# A Minibinder on an IstB-like ATP-Binding Domain

The surface covered here is mostly greasy. Two neighbouring strands of the target lie at its centre, flanked by helices rich in leucine and by the glycine-rich loop typical of ATP-binding proteins. Charged residues sit around the rim. The target is the IstB-like ATP-binding domain, N-terminal part, from Alphaproteobacteria; the binder is a minibinder of 63 residues. Both the structures and the verdicts on binding are computed from predicted complexes, not measured at the bench.

Target sequence: MSADELELHRGIDQLNQLGLYGIAKAFADLGGNDEAAGLGHAEWLALLLDHEATHRRDKRLAARLRHAKLRHLAVPEDIDYRSPRGLDRRMMESLLKGGWIGAHENLAIIGPTGVGKSWLACALGHKACRDNRSVLYTRLSKLLDDLSLARGDGRIASRLKSLGQVELLILDD

Starting binder sequence: MELEEILKSNSIIVLHSEKNPSKKIKGKVFFFSKDGDLKIFKVRVKLEINELNIAKFKLEVEE

Predicted starting complex, target first:
């Protein structure tokens, strides 16, 4: 192993020690890429920072999705506006922007079983996770039972505090 | 934290199955359901736990 290869490995190790995992991976992958060799210092810095920002965004999203317990792998891009269920694209895109979550507004999504209520709510939840909001999906009956038990065993304050940390709560009735 | 404080500090989506949703909930709709059974309403949410430790969840449609 050449001295240059040893310095590269040490640099990557230091980046990982500092928690700059996106930069470490990008530097390792692009360091041998002839197309990247033509970049100036400012372009290299911007590229590495973009990789780090993307890595952190993906990691935060993955964690929020895991904690949200969403029942469907629903992404906003997969919403079906062609189905004759009356879904307005413009209004749905407004809901996806999430201003109503910042305003602490509540929605009820109502319709027969199988019309896609849960899937649509999960798509909204997924978008909220992309926007760095904490989301939790649970059955309404389970939440009510949990609260009743917590009151009975004296843990209601702790349970309420954990619920208050969730920005978007999806209750499946 | 009080139950009412929780409901005020969150945004909530409630999913409700109903053959005829317009019979039980009225209010402003963020978008129209023309020929479908899917409705989306803005609502106020109340959560109550009675003396028997039975929790109840109530929706009031905003007008």
């Amino acid at each position: 192993m050449s001295a240059d290869e040893l310095e590269l490995h040490r640099g990557i190790d230091q980046l990982n020690q500092l928690g700059l995992y996106g930069i470490a991976k990008a530097f390792a992958d692009l360091g041998g890429n002839d197309e990247a060799a033509g970049l100036g210092h400012a372009e290299w810095l911007a590229l590495l920072l973009d990789h780090e920002a993307t890595h952190r965004r993906d990691k935060r999203l993955a964690a929020r999705l895991r904690h949200a317990k969403l029942r469907h792998l629903a992404v906003p891009e997969d919403i079906d506006y062609r189905s004759p269920r009356g879904l307005d694209r413009r209004m749905m895109e407004s809901l996806l922007k999430g201003g109503w979550i910042g305003a602490h507004e509540n929605l009820a999504i109502i319709g027969p079983t199988g019309v896609g209520k849960s899937w649509l709510a999960c798509a909204l939840g997924h978008k909220a996770c992309r926007d760095n909001r904490s989301v939790l999906y649970t059955r309404l009956s389970k939440l009510l039972d949990d609260l009743s038990l917590a009151r009975g065993d004296g843990r209601i304050a702790s349970r309420l505090k954990s619920l208050g940390q969730v920005e978007l709560l999806i209750l499946d009735d | 934290m009080e139950l009412e404080e929780i409901l005020k500090s969150n945004s909530i989506i409630v999913l409700h199955s109903e053959k005829n949703p317009s019979k039980k909930i009225k209010g402003k709709v963020f978008f129209f359901s023309k020929d479908g059974d899917l409705k989306i309403f803005k609502v106020r949410v109340k959560l109550e736990i009675n003396e028997l430790n039975i929790a109840k969840f109530k929706l009031e449609v905003e007008e």

In the starting model, the binder's first strand (Ser11 to Ser17) runs between the target's two strands, residues 106 to 111 and 168 to 172, and pairs with both through backbone hydrogen bonds. Binder Ile13 is buried among target Trp100, Leu107, Ile109, Leu124, Leu168 and Ile170. The binder's second strand adds Phe41 and Val43 along target residues 106 to 110, and binder Lys42 forms a salt bridge with target Glu105. The start is the first "current lead"; each mutant is compared with the lead of its moment.

## 1. Phenylalanine in place of His16

With phenylalanine in place of His16, binding to the target is predicted to improve, and the swap is carried forward. This residue lies near the end of the binder's first strand. His16 touches target Ile110 and hydrogen-bonds to Asp173. Phe16 gives up that side-chain bond but keeps the backbone pairing with Ile109 and Gly111, and lies against both Ile110 and Asp173. A greasy aromatic ring probably suits Ile110 better than histidine does.

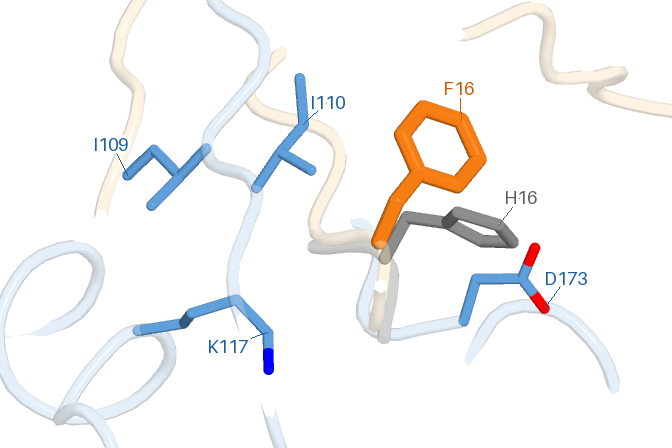
Close-up of phenylalanine in place of His16, with the old side chain gray, the new one orange, and target residues Ile109, Ile110, Lys117 and Asp173 blue. These views use one predicted model apiece and draw its polar contacts as dashes; the description keeps to bonds found in a majority of the models.

## 2. Lysine in place of Ser17

Owing to lysine in place of Ser17, the modelled complex weakens greatly, and the current lead stands. Ser17 closes the first strand and hydrogen-bonds to target Lys117. The mutant has no reliable predicted placement, so its new contacts cannot be read. A likely reason is charge: a second lysine would face Lys117, and like charges repel.

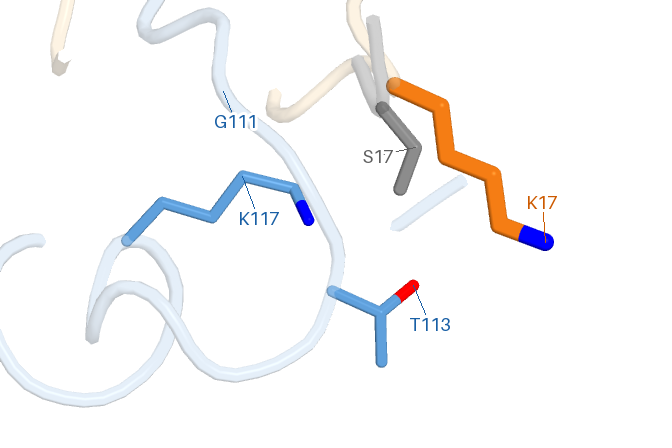
Close-up of lysine in place of Ser17, with target residues Gly111, Thr113 and Lys117.

## 3. Proline in place of Glu18, phenylalanine in place of Glu51, leucine in place of Lys56

So, this triple mutant versus the current lead: it is predicted to bind far more weakly, and it is set aside. In the lead, Glu18 pairs through its backbone with target Gly111, Glu51 lies against Arg85, Pro112 and Val115, and Lys56 forms a salt bridge with Glu105. The mutant's placement is too uncertain to show what replaces them. Leucine cannot keep the salt bridge, which may be part of the cost, but the swaps cannot be separated.

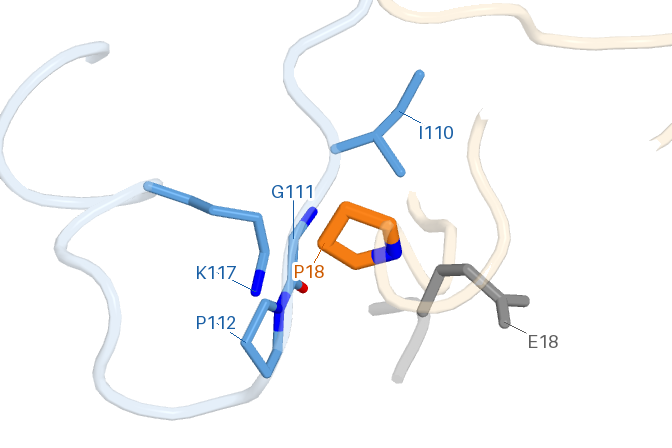
Close-up of proline in place of Glu18, the mutant laid onto the earlier design's pose, with target residues Ile110, Gly111, Pro112 and Lys117.

## 4. Glutamate in place of Leu3, serine in place of Ile25, arginine in place of Lys28

If these three swaps were made, binding would probably be compromised; the current lead is kept. Leu3, on the binder's first helix, rests on target Leu160, and loop residue Ile25 rests on Ile110. Lys28 makes only slight contact with Leu140. None of the replacements holds a lasting contact, and the binder shifts. Putting a charge and a small polar group where greasy side chains sat is a plausible cause, though the trio is judged only together.

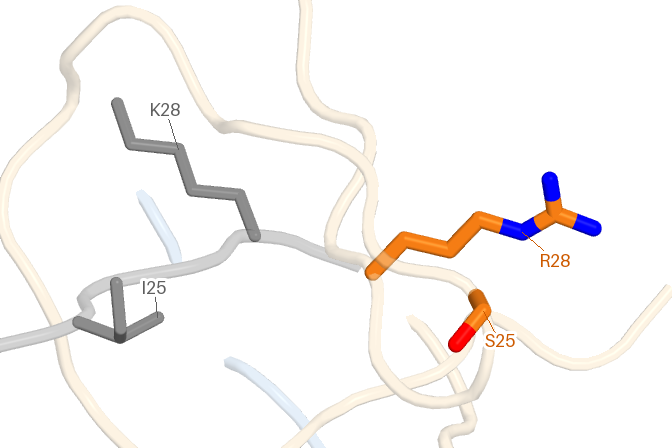
Close-up of serine in place of Ile25 and arginine in place of Lys28, the old binder laid onto the new pose, with no target residue close enough to be drawn.

## 5. Leucine in place of Ile12, threonine in place of Ile13, leucine in place of Phe57

If the binder is given these three swaps, it will likely bind the target much worse, so they are not adopted. Ile12 touches target Leu171, Ile13 fills the central greasy pocket, and Phe57, on the third strand, covers Asn106, Leu107 and Ala108. The mutant's position cannot be predicted with confidence. Threonine is smaller and more polar than isoleucine, a poor match for the pocket around Ile13, but the other two swaps may share the blame.

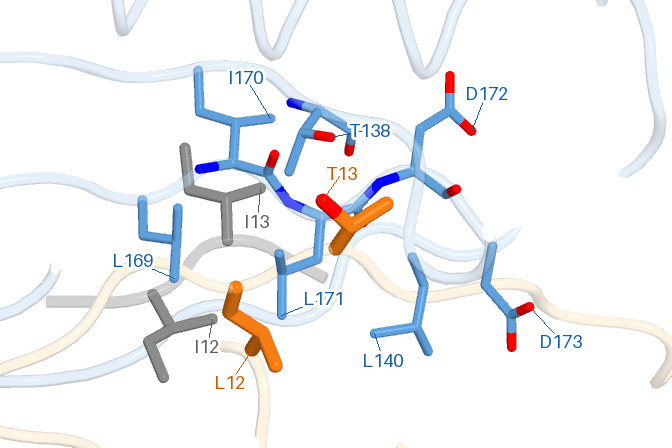
Close-up of threonine in place of Ile13 and leucine in place of Ile12, the mutant laid onto the earlier design's pose, with target residues including Leu140, Ile170 and Leu171.

## 6. Threonine in place of Glu18

With threonine in place of Glu18, binding to the target is predicted to be impaired, and the current lead remains. Glu18 follows the first strand and pairs through its backbone with target Gly111. In the mutant the whole binder is placed differently, and Thr18 ends up only loosely near Asn106, Gly164 and Val166. The loss goes with that altered placement; the contacts do not show why one side chain should cause it.

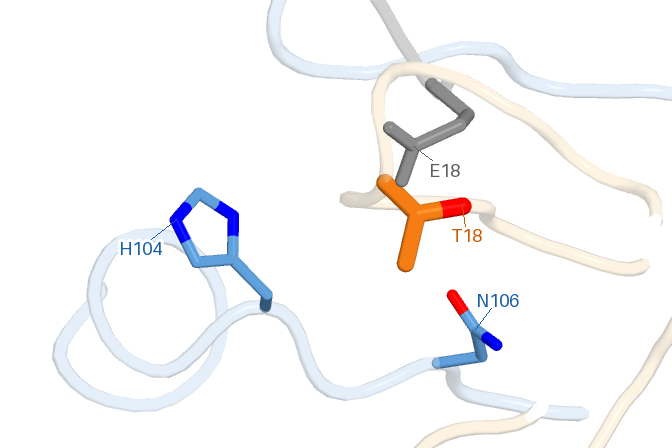
Close-up of threonine in place of Glu18, the old binder laid onto the new pose, with target residues His104 and Asn106.

## 7. Lysine in place of Ser9

Owing to lysine in place of Ser9, the complex is expected to weaken, and the swap is dropped. Ser9 ends the binder's first helix, where its backbone hydrogen-bonds to target His104. Lys9 keeps that bond. Elsewhere, Glu18 loses its pairing with Gly111 and Phe30 leaves Leu144, while Leu38 gains Arg85. The local contacts do not explain the result.

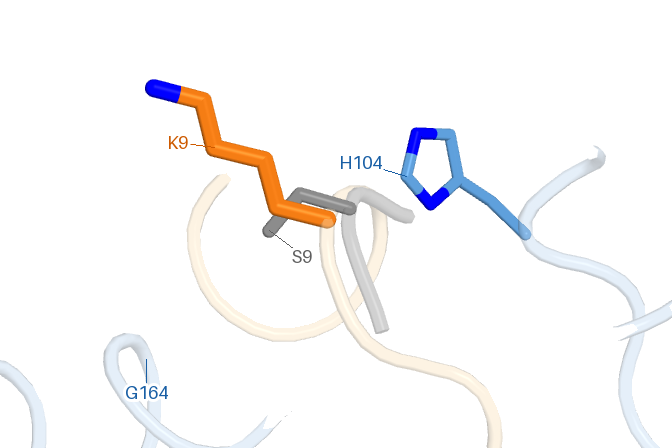
Close-up of lysine in place of Ser9, with target residues His104 and Gly164.

## 8. Valine in place of Ser11, alanine in place of Leu15, aspartate in place of Glu51

So, this triple mutant versus the current lead: the mutant is predicted to bind more weakly, and the lead is unchanged. Ser11's side chain hydrogen-bonds to the backbone of target Ile101 and Glu105; valine cannot, though its strand pairing survives. Ala15 also keeps its pairing but loses the contacts Leu15 made with Ile109, Lys117, Ser118, Ala121 and Asp172. Asp51 no longer reaches the target. Lost bonding and lost greasy bulk both fit the result, and neither is isolated.

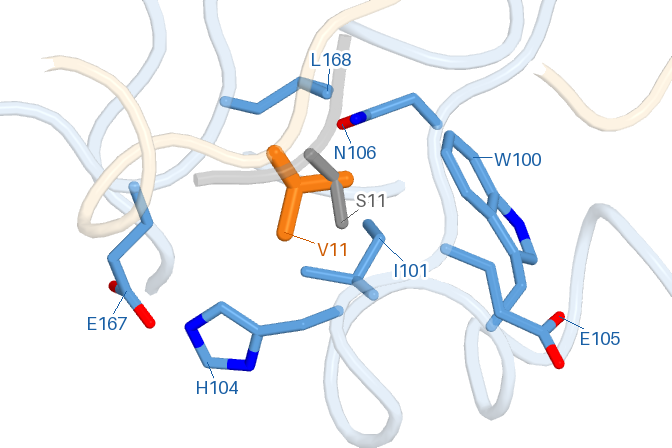
Close-up of valine in place of Ser11, with target residues including Trp100, Ile101, His104 and Glu105.

## 9. Arginine in place of Asn10, histidine in place of Glu51, phenylalanine in place of Asn53

If these three swaps were made, binding would probably be untouched, so the current lead is retained. Asn10's side chain hydrogen-bonds to the backbone of target Leu163 and Val166; Arg10 bonds to that of Gly164 and Val166. His51 still lies against Arg85, and Phe53 keeps its strand pairing with Ile110 while adding side-chain contact. Phe30 and Phe32 lose their places on Leu144 and Leu147. Gains and losses may simply offset each other.

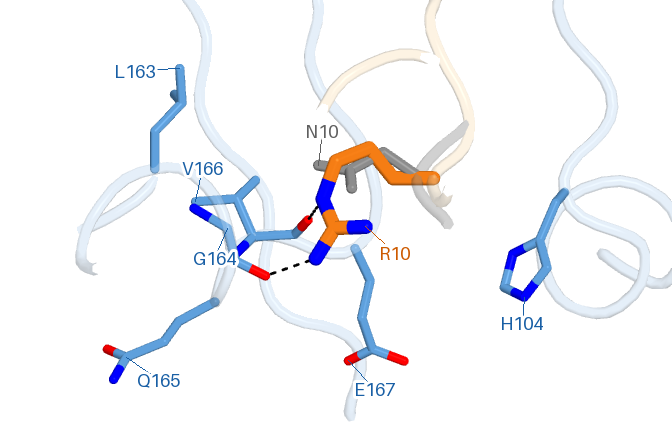
Close-up of arginine in place of Asn10, with target residues including Leu163, Gly164, Val166 and Glu167.

## 10. Valine in place of Ile6, isoleucine in place of Asn10, threonine in place of Glu18

If the binder is given these three swaps, it will likely bind the target better, and all three enter the current lead. Val6, on the first helix, keeps Leu160 and adds Leu163. Ile10 trades Asn10's hydrogen bonds for contact with Gly164 and Leu169. Thr18 here keeps the backbone pairing with Gly111, unlike in the single mutant of section 6. Greasy side chains plausibly suit the leucines here, but no single swap can claim the gain.

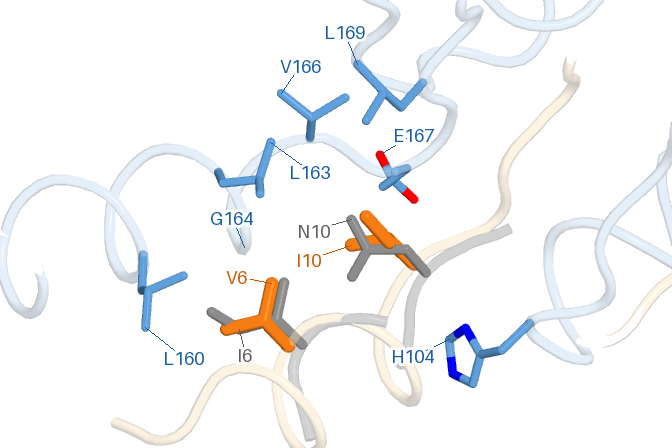
Close-up of isoleucine in place of Asn10 and valine in place of Ile6, with target residues including Leu160, Leu163, Gly164 and Leu169.

## 11. Valine in place of Leu15, glutamate in place of Lys19, lysine in place of Asp37

With these three swaps, binding to the target is predicted to improve, and they are carried forward together. Val15 touches less than Leu15 did, keeping Lys117 and Asp172 along with its strand pairing. Lys19 had no lasting contact, whereas Glu19 lies against Pro112 and hydrogen-bonds to Thr113. Lys37 settles on Arg85 and Gly86. The new hydrogen bonds may help, but the swaps are not tested apart.

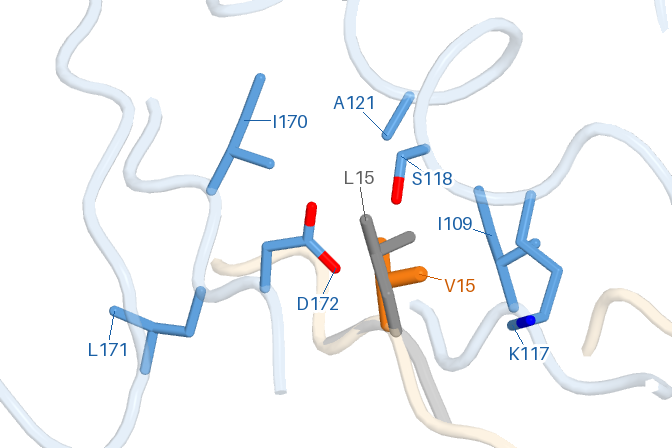
Close-up of valine in place of Leu15, with target residues including Ile109, Lys117, Ala121 and Asp172.

## 12. Valine in place of Ile12, asparagine in place of Phe16, valine in place of Ile40

Owing to these three swaps, the modelled complex weakens greatly, and the current lead stays. Val12 loses contact with target Leu169 but keeps Leu171. Asn16 keeps the backbone bond to Ile109 yet no longer covers Ile110 or Asp173. Val40, on the second strand, holds Met91 and Ile109 and adds Leu107. Replacing a greasy ring with a small polar group at position 16 is a plausible cost, though not an isolated one.

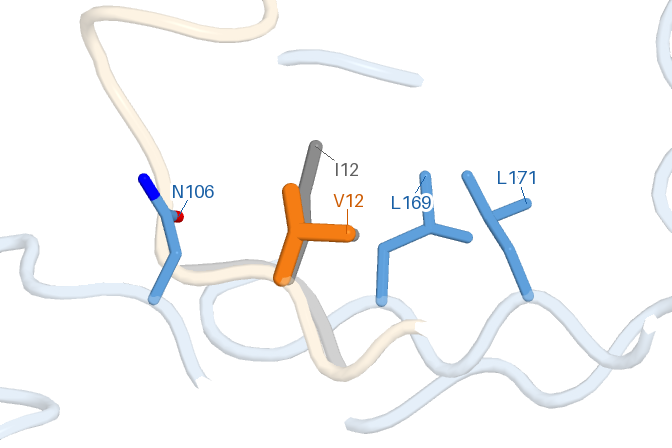
Close-up of valine in place of Ile12, with target residues Asn106, Leu169 and Leu171.

## 13. Lysine in place of Val45

So, lysine in place of Val45 versus the current lead: the mutant is predicted to bind more weakly, and the lead holds. Val45, on the second strand, rests on target Asn106. Lys45 finds no lasting contact, the binder shifts, and Ser9 and Ser11 lose bonds to His104 and Trp100. The long, charged side chain probably cannot replace valine's compact contact.

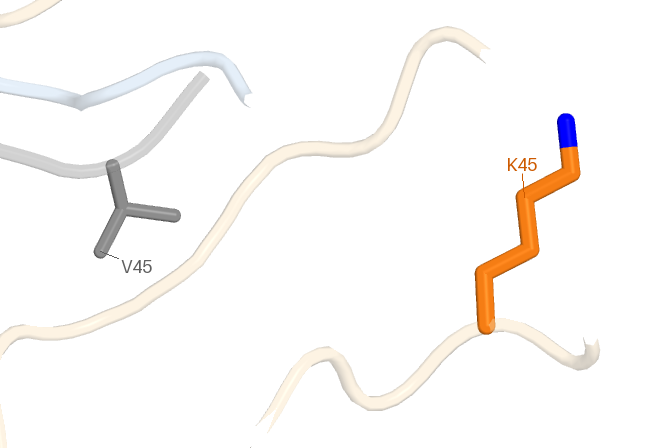
Close-up of lysine in place of Val45, the old binder laid onto the new pose, with no target residue close enough to be drawn.

## 14. Threonine in place of Ile10, threonine in place of Ser17, leucine in place of Ser22

If these three swaps were made, binding would probably be badly compromised; none is kept. Thr10 exchanges Ile10's contacts with target Gly164 and Leu169 for a hydrogen bond to the backbone of Val166. Thr17 touches Pro112 and Thr113 and bonds to Lys117. Leu22 loses Ser22's faint contact with Asp173. The lost greasy contact at position 10 may matter, but the contacts do not account for so large a drop.

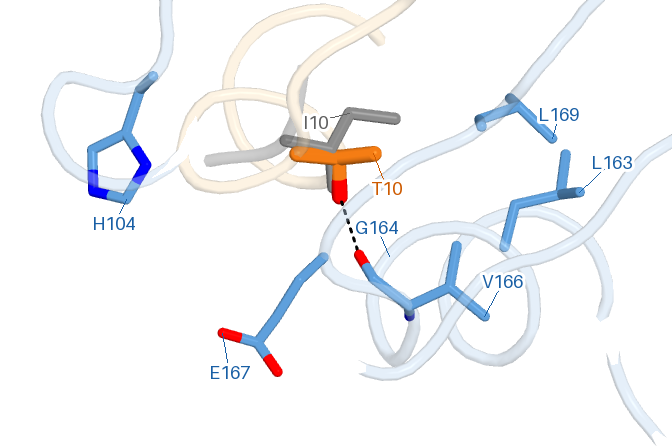
Close-up of threonine in place of Ile10, with target residues including Leu163, Gly164, Val166 and Leu169.

## 15. Leucine in place of Lys37, phenylalanine in place of Leu38, alanine in place of Phe41

If the binder is given these three swaps, it will likely bind the target worse, and the current lead is kept. Leu37 still meets target Arg85 but not Gly86. Phe38 gains Leu87 and Gly116 while losing its backbone pairing with Arg85. Ala41 keeps its strand pairing with Ala108 but loses the side-chain contacts with Ala108 and Ile110. Alanine's small size could explain part of the loss; the trio leaves this open.

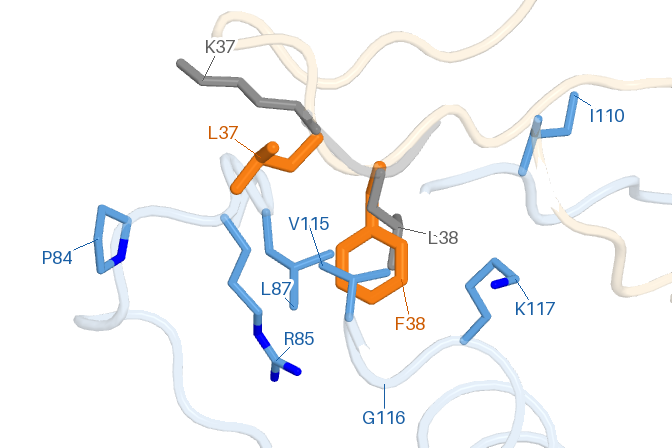
Close-up of phenylalanine in place of Leu38 and leucine in place of Lys37, with target residues including Arg85, Leu87, Val115 and Lys117.

## 16. Methionine in place of Phe31, Ile40 and Phe41

With methionine at all three positions, binding to the target is predicted to be impaired, and the current lead stands. Position 31 has no lasting contact before or after. Met40 trades target Met91 for Met92 and Leu107. Met41 keeps Ile110 and the strand pairing but loses its side-chain contact with Ala108. Away from the swaps, Lys24 loses its salt bridge with Asp145, which may contribute.

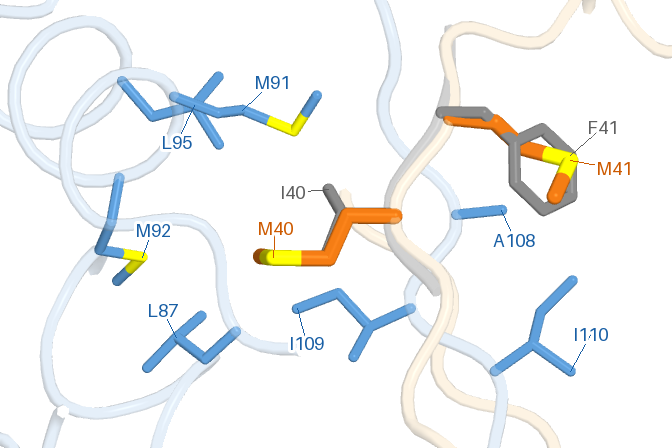
Close-up of methionine in place of Ile40 and Phe41, with target residues including Met91, Met92, Ala108 and Ile110.

## 17. Arginine in place of Lys24, valine in place of Ile40, phenylalanine in place of Ile49

Owing to these three swaps, the complex is predicted to strengthen, and all are carried forward. Arg24 keeps the loop's salt bridge with target Asp145 and its contact with Leu144. Val40 keeps Met91 and Ile109. Phe49, on the second strand, holds Arg151 and adds Leu147. Ser11, meanwhile, loses its bond to Trp100. The larger greasy ring at position 49 is a plausible source of the gain, but it is not tested alone.

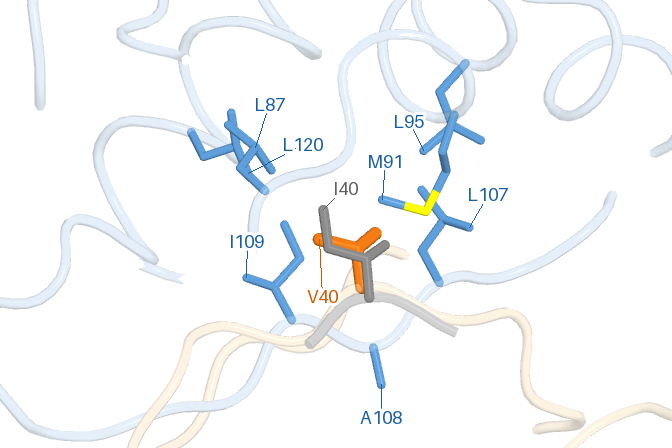
Close-up of valine in place of Ile40, with target residues including Met91, Leu95, Ala108 and Ile109.

## 18. Isoleucine in place of Val40

So, isoleucine in place of Val40 versus the current lead: the two are predicted to bind about the same, and the lead keeps its valine. Either side chain rests on target Met91 and Ile109. The two differ by one small greasy group, which probably matters little here. The gain in section 17 therefore probably owes little to position 40.

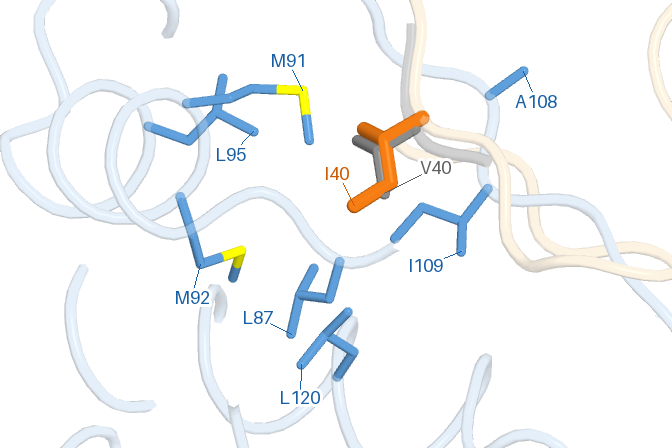
Close-up of isoleucine in place of Val40, with target residues including Met91, Leu95, Ala108 and Ile109.

## The final design

The overall best is the mutant from section 17, which is predicted to bind far better than the starting design.

Final binder sequence: MELEEVLKSISIIVVFSTENPSKRIKGKVFFFSKDGKLKVFKVRVKLEFNELNIAKFKLEVEE

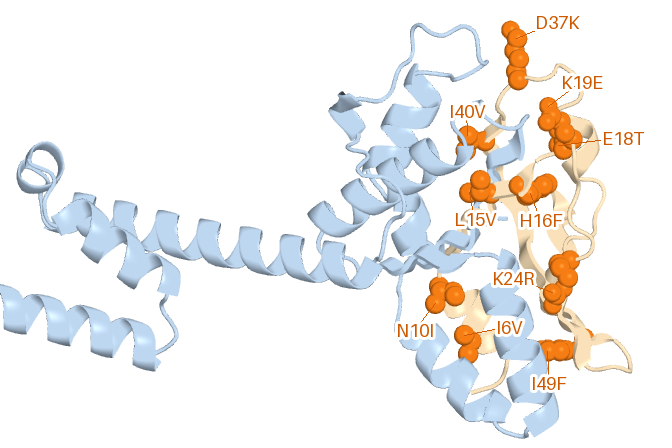
The whole final complex, target pale blue and binder pale orange, with the side chains that differ from the start shown as orange spheres.

## What this target wants from a binder

The predictions favor a first strand that pairs with both target strands and carries greasy side chains. Ile13 fills the central pocket, and threonine there appears only in a failed trio. Position 16 favors phenylalanine over histidine, a swap tested alone; asparagine fails in company. Ser11 is best left able to hydrogen-bond, though valine there was never tried alone.

On the second strand, position 40 accepts valine or isoleucine equally. Position 41 seems to want phenylalanine, since alanine and methionine both appear in weaker trios. Val45 should stay compact and greasy. Phe49 is promising but unproven alone.

At the rim, charge should be matched: Lys42 with target Glu105, and Arg24 or lysine with Asp145. Glu19, near Thr113, arrived in a favorable trio. Lysine is best avoided at positions 9, 17 and 45, where single swaps weaken predicted binding. Position 18 depends on its surroundings: threonine hurts alone, yet belongs to a trio that helps.